Scientist: The starting design is an 84-residue minibinder against a four helix bundle protein from Persicimonas caeni.

Target sequence: MRYKRKYTRPHENWVIWKLAMTLCGLTYRITKQIPRDEMWGLQSQMRRAAVSIPSYIAEGAAKGTSRQLRKFLYDSRASLSELETQLKICDDIGFIHAKDIDSAYRVIDNLSPALQAFITSVEGQIKT

Starting binder: SEKAAAEKLKRKFMENPELIARLIVAAAKGDVNALQRLSNILNPDGPSDDNTLVLAEVIGDVKDRGATSAEEVLKIIKEVIKRQ

Computed backbone of the complex, before any changes:
């Protein structure tokens, strides 16, 4: 029987966190195609970047101020940019099938503008 | 399943075609509030990777094809269902 959590955190309802969690799971699945000699190289780097995206969103949400939230949203955006680049590398080299690269970009195309819009909204809350 | 998620999206669309189409078209243009509303409609009680993947696929197809009408969006939803 699976442990059932008593409460969920507010950021778990945020579409940016949901998209980031989905992208992370997708990244773990598709990076299995990467050659074994990249297990501690490109594969490990991509999975770390993918985990960081939702992790920074969650961390920012927990800090309690808009300035700290913005800081961690910037970190999340940077990790997303890193993963986008690593996906491009995998596509160019041929480490991951094109259909799986396309699936990841479909999620990213929703996440990237949503994350930017969220950052812009938070910046508005900080500025006077 | 992704097929079940796509059928759920179609069902939600048919309940309010003009609203859901407008939200999908707005999300395809980068409107995060529209995307959040769609997520709430499809995943009211928590995350669903299948619902999220299907939504991303439909929004992507709407963007790629420049779809703007409820009829065009419904056609795309039906095509996604057939792909599953």
């Amino acid at each position: 029987m699976r442990y059932k959590r008593k409460y969920t955190r507010p950021h778990e309802n945020w579409v940016i966190w949901k998209l980031a969690m989905t992208l992370c799971g997708l990244t773990y699945r598709i990076t299995k195609q990467i050659p074994r000699d990249e297990m501690w190289g490109l594969q490990s780097q991509m999975r770390r970047a993918a985990v960081s995206i939702p992790s920074y969103i969650a961390e920012g949400a927990a800090k309690g101020t808009s300035r700290q939230l913005r800081k961690f949203l910037y970190d999340s955006r940077a990790s997303l940019s890193e993963l986008e680049t690593q996906l491009k590398i995998c596509d160019d080299i041929g480490f991951i099938h094109a259909k799986d690269i396309d699936s990841a970009y479909r999620v990213i195309d929703n996440l990237s503008p949503a994350l930017q819009a969220f950052i812009t909204s938070v910046e508005g809350q900080i500025k006077t | 399943s992704e097929k079940a998620a796509a059928e759920k999206l179609k069902r939600k669309f048919m309940e309010n075609p003009e609203l859901i189409a407008r939200l999908i078209v707005a999300a395809a243009k980068g409107d995060v509030n529209a995307l959040q509303r769609l997520s709430n409609i499809l995943n009211p009680d928590g995350p669903s990777d299948d619902n999220t993947l299907v939504l991303a696929e439909v929004i992507g197809d709407v963007k790629d094809r420049g779809a703007t009408s409820a009829e065009e969006v419904l056609k795309i939803i039906k095509e996604v269902i057939k792909r599953q």

How does it sit?

Colleague: Mainly on its third and fourth helices. On the third, V32 lies against target A114 and A117, while L35, Q36 and S39 surround target V15. The fourth runs across target L19, T22, V107 and N110, with binder D61 and D64 forming salt bridges to target R106. The structures and every effect on binding are computed judgments, not measurements.

Scientist: What does L to N at position 35 do?

Colleague: It is predicted to diminish binding sharply. The leucine rests against target V15 and N110, whereas the asparagine variant has no reliable placement. A polar amide probably makes a poor cover for the greasy valine.

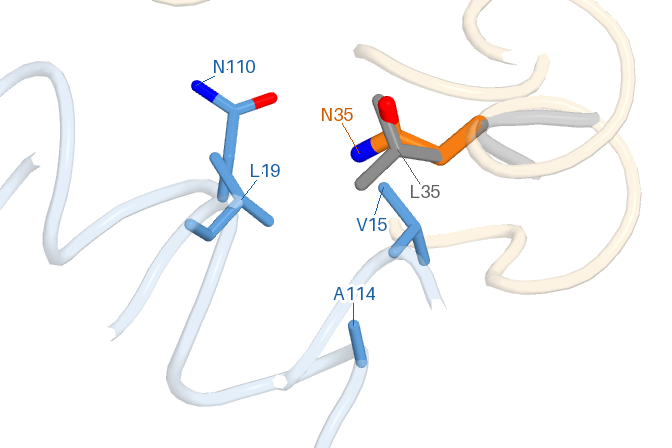
L to N at binder position 35, overlaid on the earlier pose near V15 and N110, with the old side chain gray, the new one orange and target residues blue. In every panel, a dashed line is a polar contact in that particular model; the description keeps to bonds found in a majority of the models.

Scientist: And Q to D at position 36?

Colleague: That is predicted to diminish binding. Glutamine touches target V15 and hydrogen-bonds to the backbone of N13 and V15. With aspartate, which is shorter and cannot donate hydrogen bonds, the docking becomes uncertain.

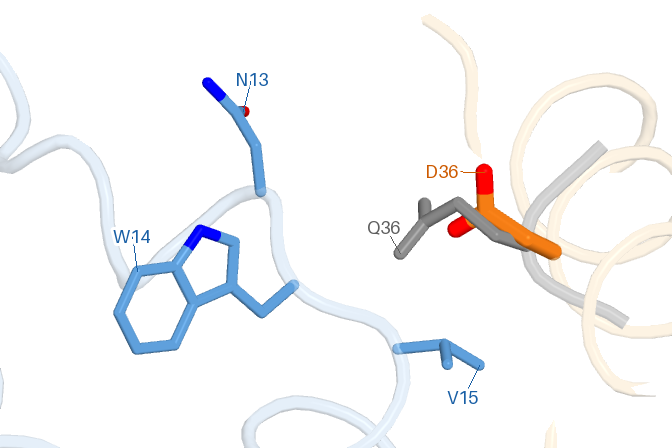
Q to D at position 36, beside target N13, W14 and V15.

Scientist: Q to Y at the same position?

Colleague: Predicted binding drops steeply, and no dependable arrangement emerges. A bulky ring may not fit where the slender glutamine meets the target backbone.

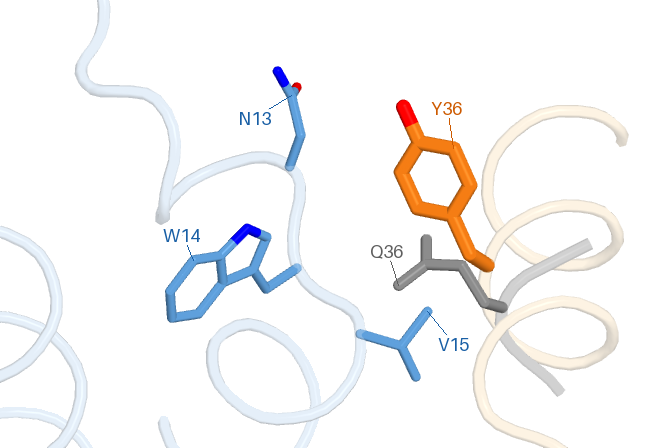
Q to Y at position 36, with target N13, W14 and V15.

Scientist: What about L to V at position 35 with D to T at position 64?

Colleague: Together they are predicted to diminish binding greatly, leaving the complex ill-defined. Valine has less reach toward target V15, and threonine lacks the charge that pairs with target R106. Either could be responsible.

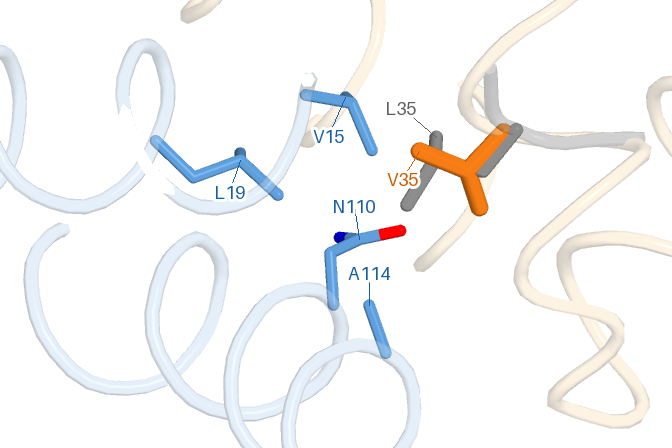
L to V at position 35, overlaid on the earlier pose near target V15 and N110.

Scientist: Q to V at position 36?

Colleague: A large predicted loss, with no trustworthy pose. Valine is short and nonpolar, so it presumably cannot replace glutamine's reach to the target backbone.

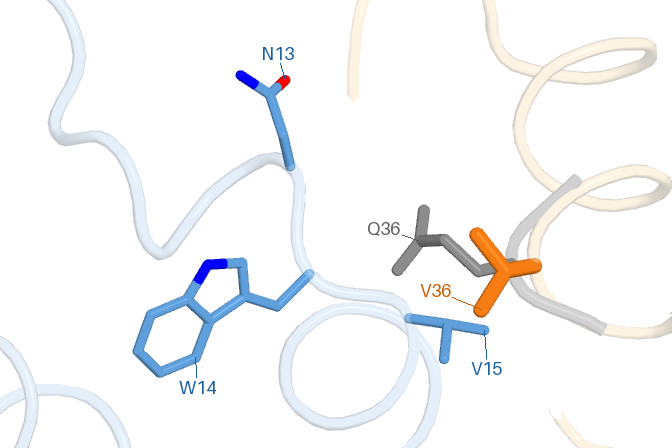
Q to V at position 36, near target N13, W14 and V15.

Scientist: How does S to G at position 39 fare?

Colleague: It is expected to diminish binding severely. Serine nestles against target V15 and hydrogen-bonds to K18; with glycine, the binder finds no settled position. Glycine removes the side chain and may also loosen the helix.

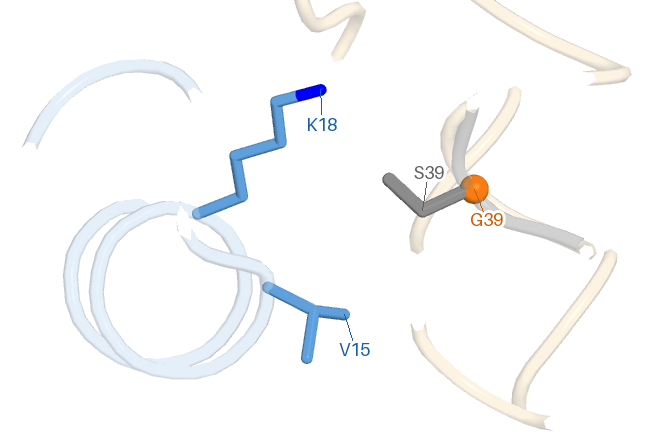
S to G at position 39, overlaid on the earlier pose beside target V15 and K18.

Scientist: G to P at position 30, plus D to E at position 49?

Colleague: The pair is predicted to diminish binding heavily, and the docking is unresolved. G30 sits in a loop without lasting target contact, while D49 hydrogen-bonds to target T22. Proline could strain the loop, or glutamate could be too long, but the effects cannot be separated.

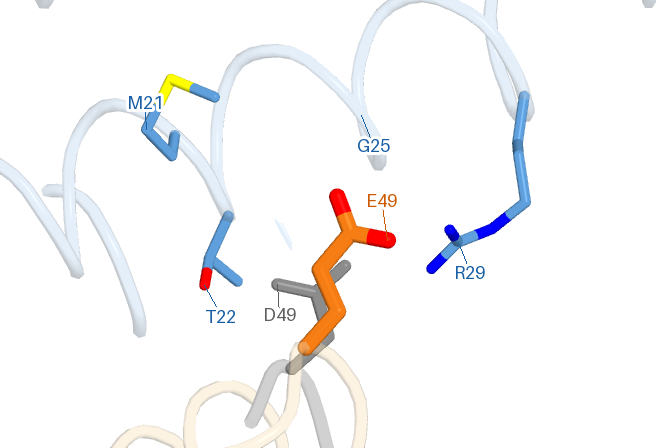
D to E at position 49, near target M21, T22 and R29.

Scientist: D to S at position 49 alone?

Colleague: That is predicted to boost binding, so this variant becomes the current lead. Serine rests against target T22 in place of the hydrogen bond, and binder E2 gains a salt bridge to target R29. A small neutral residue may be easier to bury here than a charge.

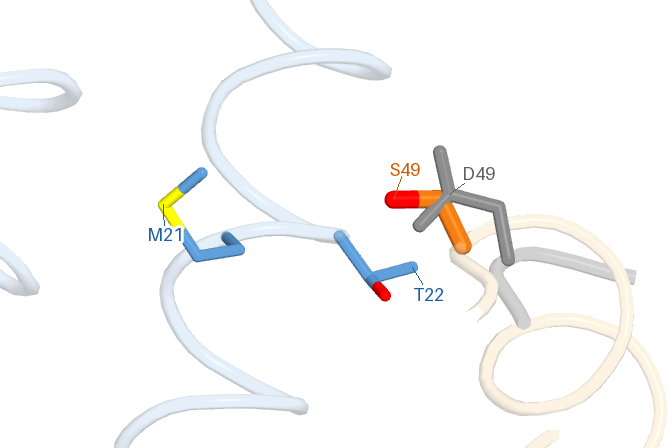
D to S at position 49, beside target M21 and T22.

Scientist: On that lead, I to L at position 59?

Colleague: The mutation is predicted to diminish binding. Both side chains only graze target N110. The backbone hydrogen bond from binder G60 to target R106 disappears, though the contacts offer no firm explanation.

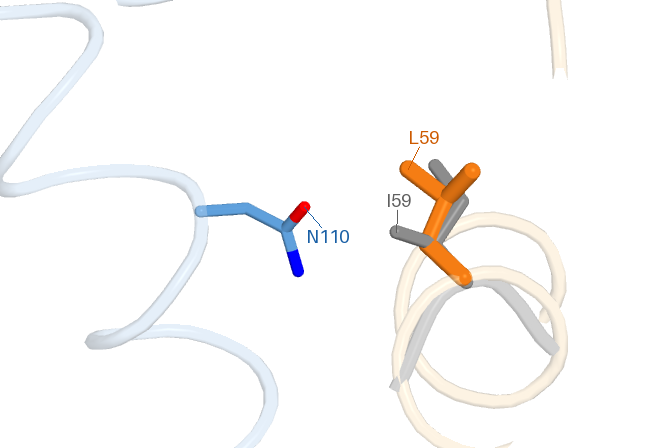
I to L at position 59, beside target N110.

Scientist: L to D at position 35?

Colleague: Modelled binding falls drastically, with no credible placement. Replacing leucine's contact with target V15 by a charge probably carries a steep cost in shedding water.

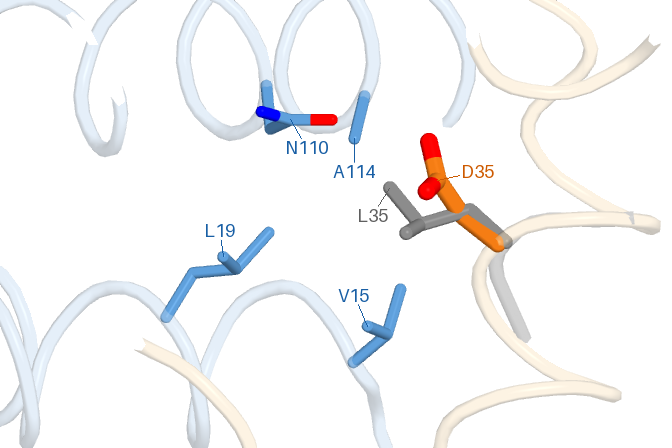
L to D at position 35, overlaid on the earlier pose near target V15 and L19.

Scientist: Q to E at position 36 with A to V at position 56?

Colleague: Predicted binding is about unchanged, so the lead stands. Glutamate keeps glutamine's length and its contact with target V15, but loses the backbone hydrogen bonds. Valine extends alanine's contact with target V107 to R106 and N110. Elsewhere, binder L35 reaches N110 and binder N40 bonds to K18, while G60 loses its bond and binder R83 approaches the like-charged R106. Gains and losses may cancel.

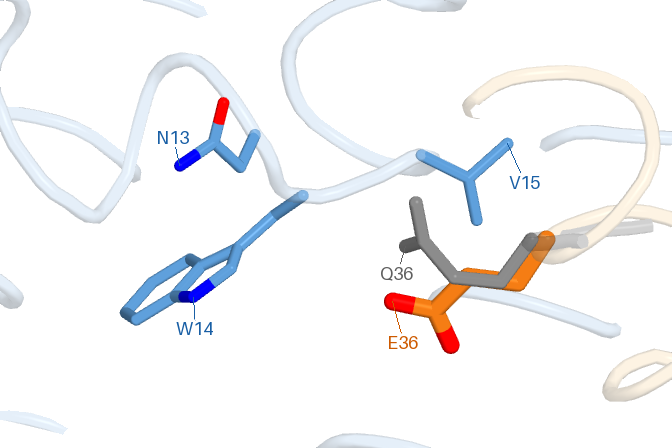
Q to E at position 36, with target N13, W14 and V15.

Scientist: P to F at position 47?

Colleague: It is predicted to boost binding substantially, and this variant, which keeps S49, becomes the current lead. The loop proline touches target W17 and K18; phenylalanine retains those and reaches M21. Its broad ring likely covers more of this largely hydrophobic patch.

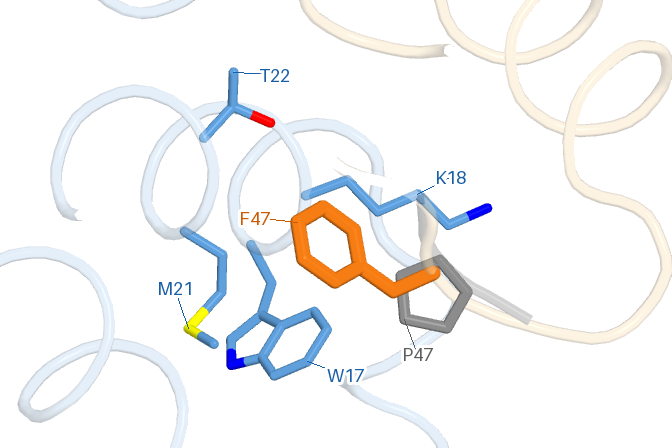
P to F at position 47, beside target W17, K18 and M21.

Scientist: T to V at position 52 with A to L at position 56?

Colleague: These are predicted to boost binding, and both join the current lead. Valine stays on target T22 but leaves L19, while leucine spreads from V107 to L19, R106 and N110. Binder S39 and N40 gain hydrogen bonds to target K18, whereas E2 and D61 lose their salt bridges and G60 its hydrogen bond. Fuller hydrophobic packing plausibly outweighs those losses, though neither mutation can be credited alone.

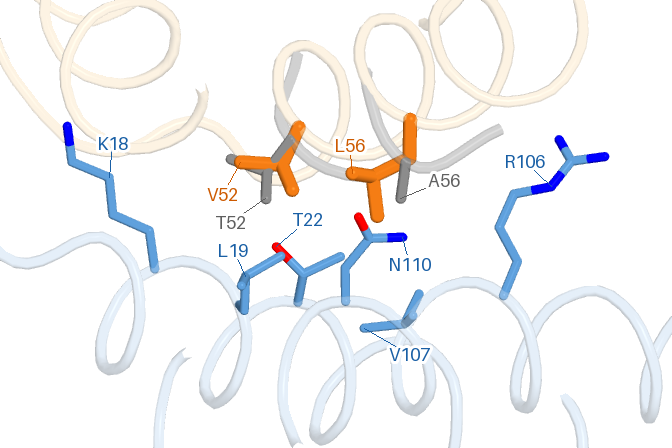
A to L at position 56 and T to V at position 52, near target L19, T22 and V107.

Scientist: R to K at position 22 of the binder?

Colleague: Predicted binding hardly moves, and the mutation is not kept. Neither residue on this second helix engages the target steadily, and the charge is preserved.

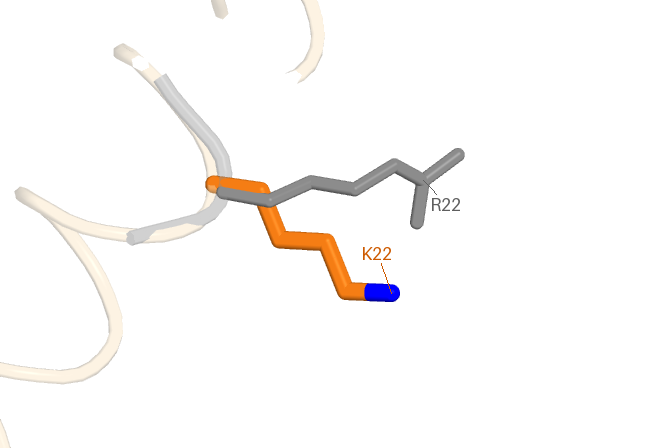
R to K at binder position 22, with no target residue close enough to draw.

Scientist: D to E at position 61 with R to E at position 65?

Colleague: The pair is predicted to leave binding much the same, so the lead is unchanged. These fourth-helix positions have no persistent target contact before or after, which may be why even a charge reversal is tolerated.

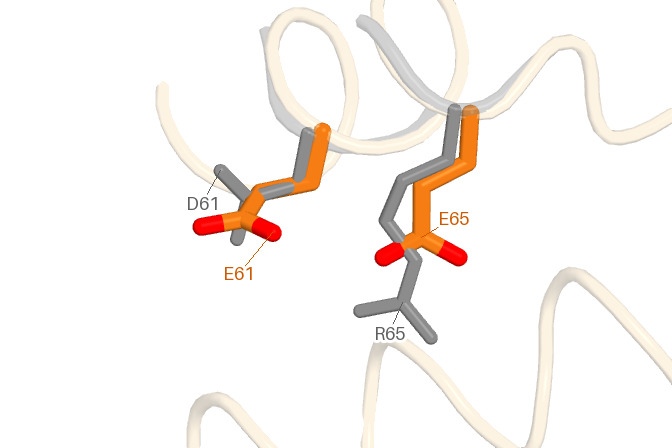
D to E at position 61 and R to E at position 65, with no target residue near enough to show.

Scientist: F to P at position 47?

Colleague: Reverting is predicted to diminish binding markedly. Phenylalanine spans target W17, K18 and M21, but proline now touches only W17, and binder S39 loses a hydrogen bond to K18. This supports the ring's role as an anchor.

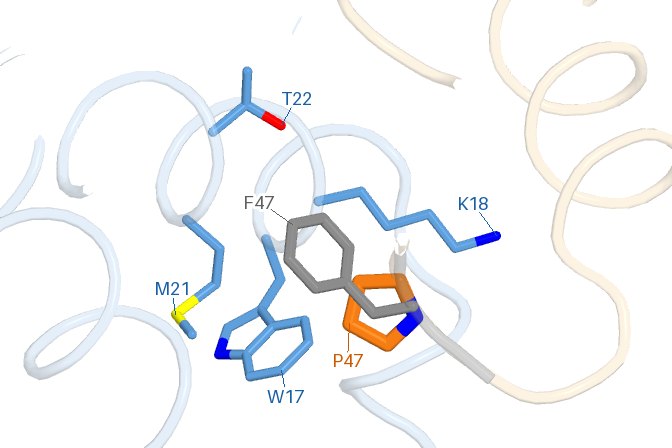
F to P at position 47, beside target W17, K18 and M21.

Scientist: L to A at position 53 with L to K at position 56?

Colleague: A major predicted loss, with no convincing complex. L53 leans on target T22, and L56 sits among L19, R106, V107 and N110. Alanine may leave a gap, and lysine would bring positive charge near R106; either or both could matter.

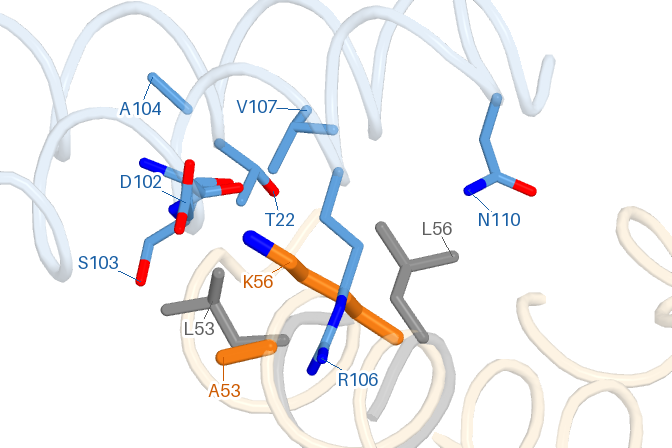
L to K at position 56 and L to A at position 53, overlaid on the earlier pose near target T22, R106 and V107.

Scientist: L to E at position 35?

Colleague: It is predicted to diminish binding strongly, and the binder's position becomes doubtful. Despite being longer than aspartate, glutamate still offers a charge where leucine covers target V15.

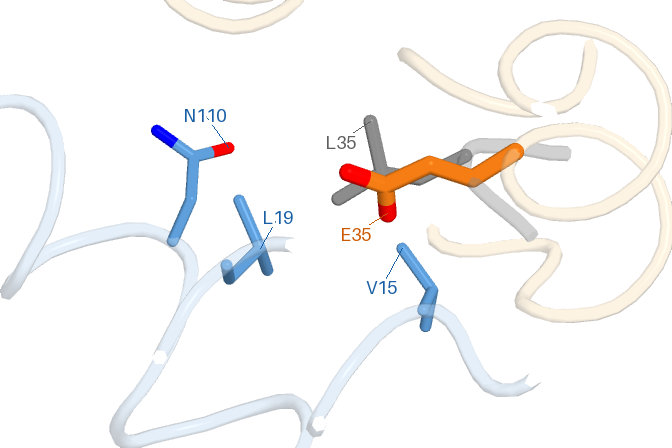
L to E at position 35, near target V15, L19 and N110.

Scientist: L to Y at position 35?

Colleague: Expected binding declines sharply. Tyrosine still touches target V15, but binder V32 loses target A114, and binder Q36 loses both its contact with W14 and its bond to the N13 backbone. The larger ring seems to push its neighbors out of place.

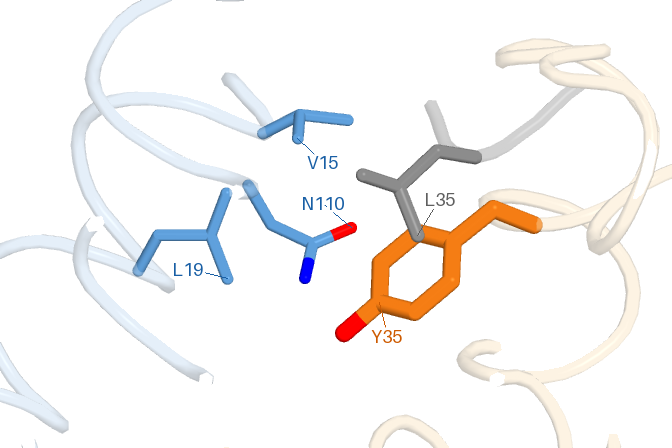
L to Y at position 35, near target V15, L19 and N110.

Scientist: Which design is best overall?

Colleague: The one carrying F47, S49, V52 and L56. It is predicted to bind far better than the start, with a confidently modelled interface.

Final binder: SEKAAAEKLKRKFMENPELIARLIVAAAKGDVNALQRLSNILNPDGFSSDNVLVLLEVIGDVKDRGATSAEEVLKIIKEVIKRQ

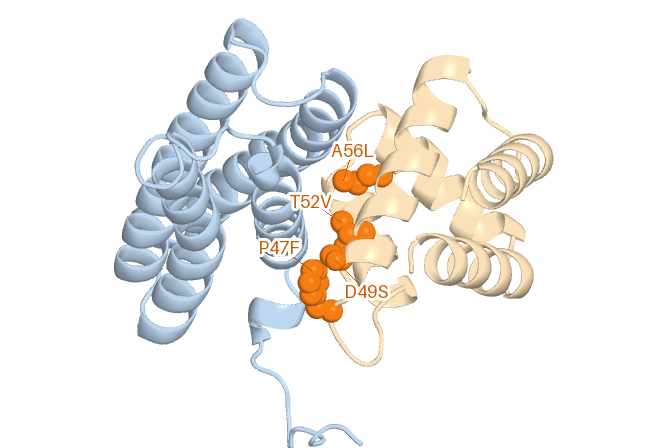
The final complex, with the target pale blue, the binder pale orange and side chains that differ from the start as orange spheres.

Scientist: So what does this target want from a binder?

Colleague: The predictions favor close, mostly hydrophobic packing supported by hydrogen bonds. Around target V15, they favor leucine at binder position 35, glutamine at 36 and serine at 39, with V32 on target A114 and both S39 and N40 bonding to target K18. An aromatic ring at 47 suits target W17, K18 and M21. Small, neutral S49 joins V52 and L53 over target T22, while leucine at 56 fills the space between target L19 and V107. The starting salt bridges to R106 appear dispensable in that arrangement.

They disfavor polar, charged or oversized residues at 35, short or bulky ones at 36, glycine at 39, proline at 47, leucine at 59, and alanine at 53 combined with lysine at 56.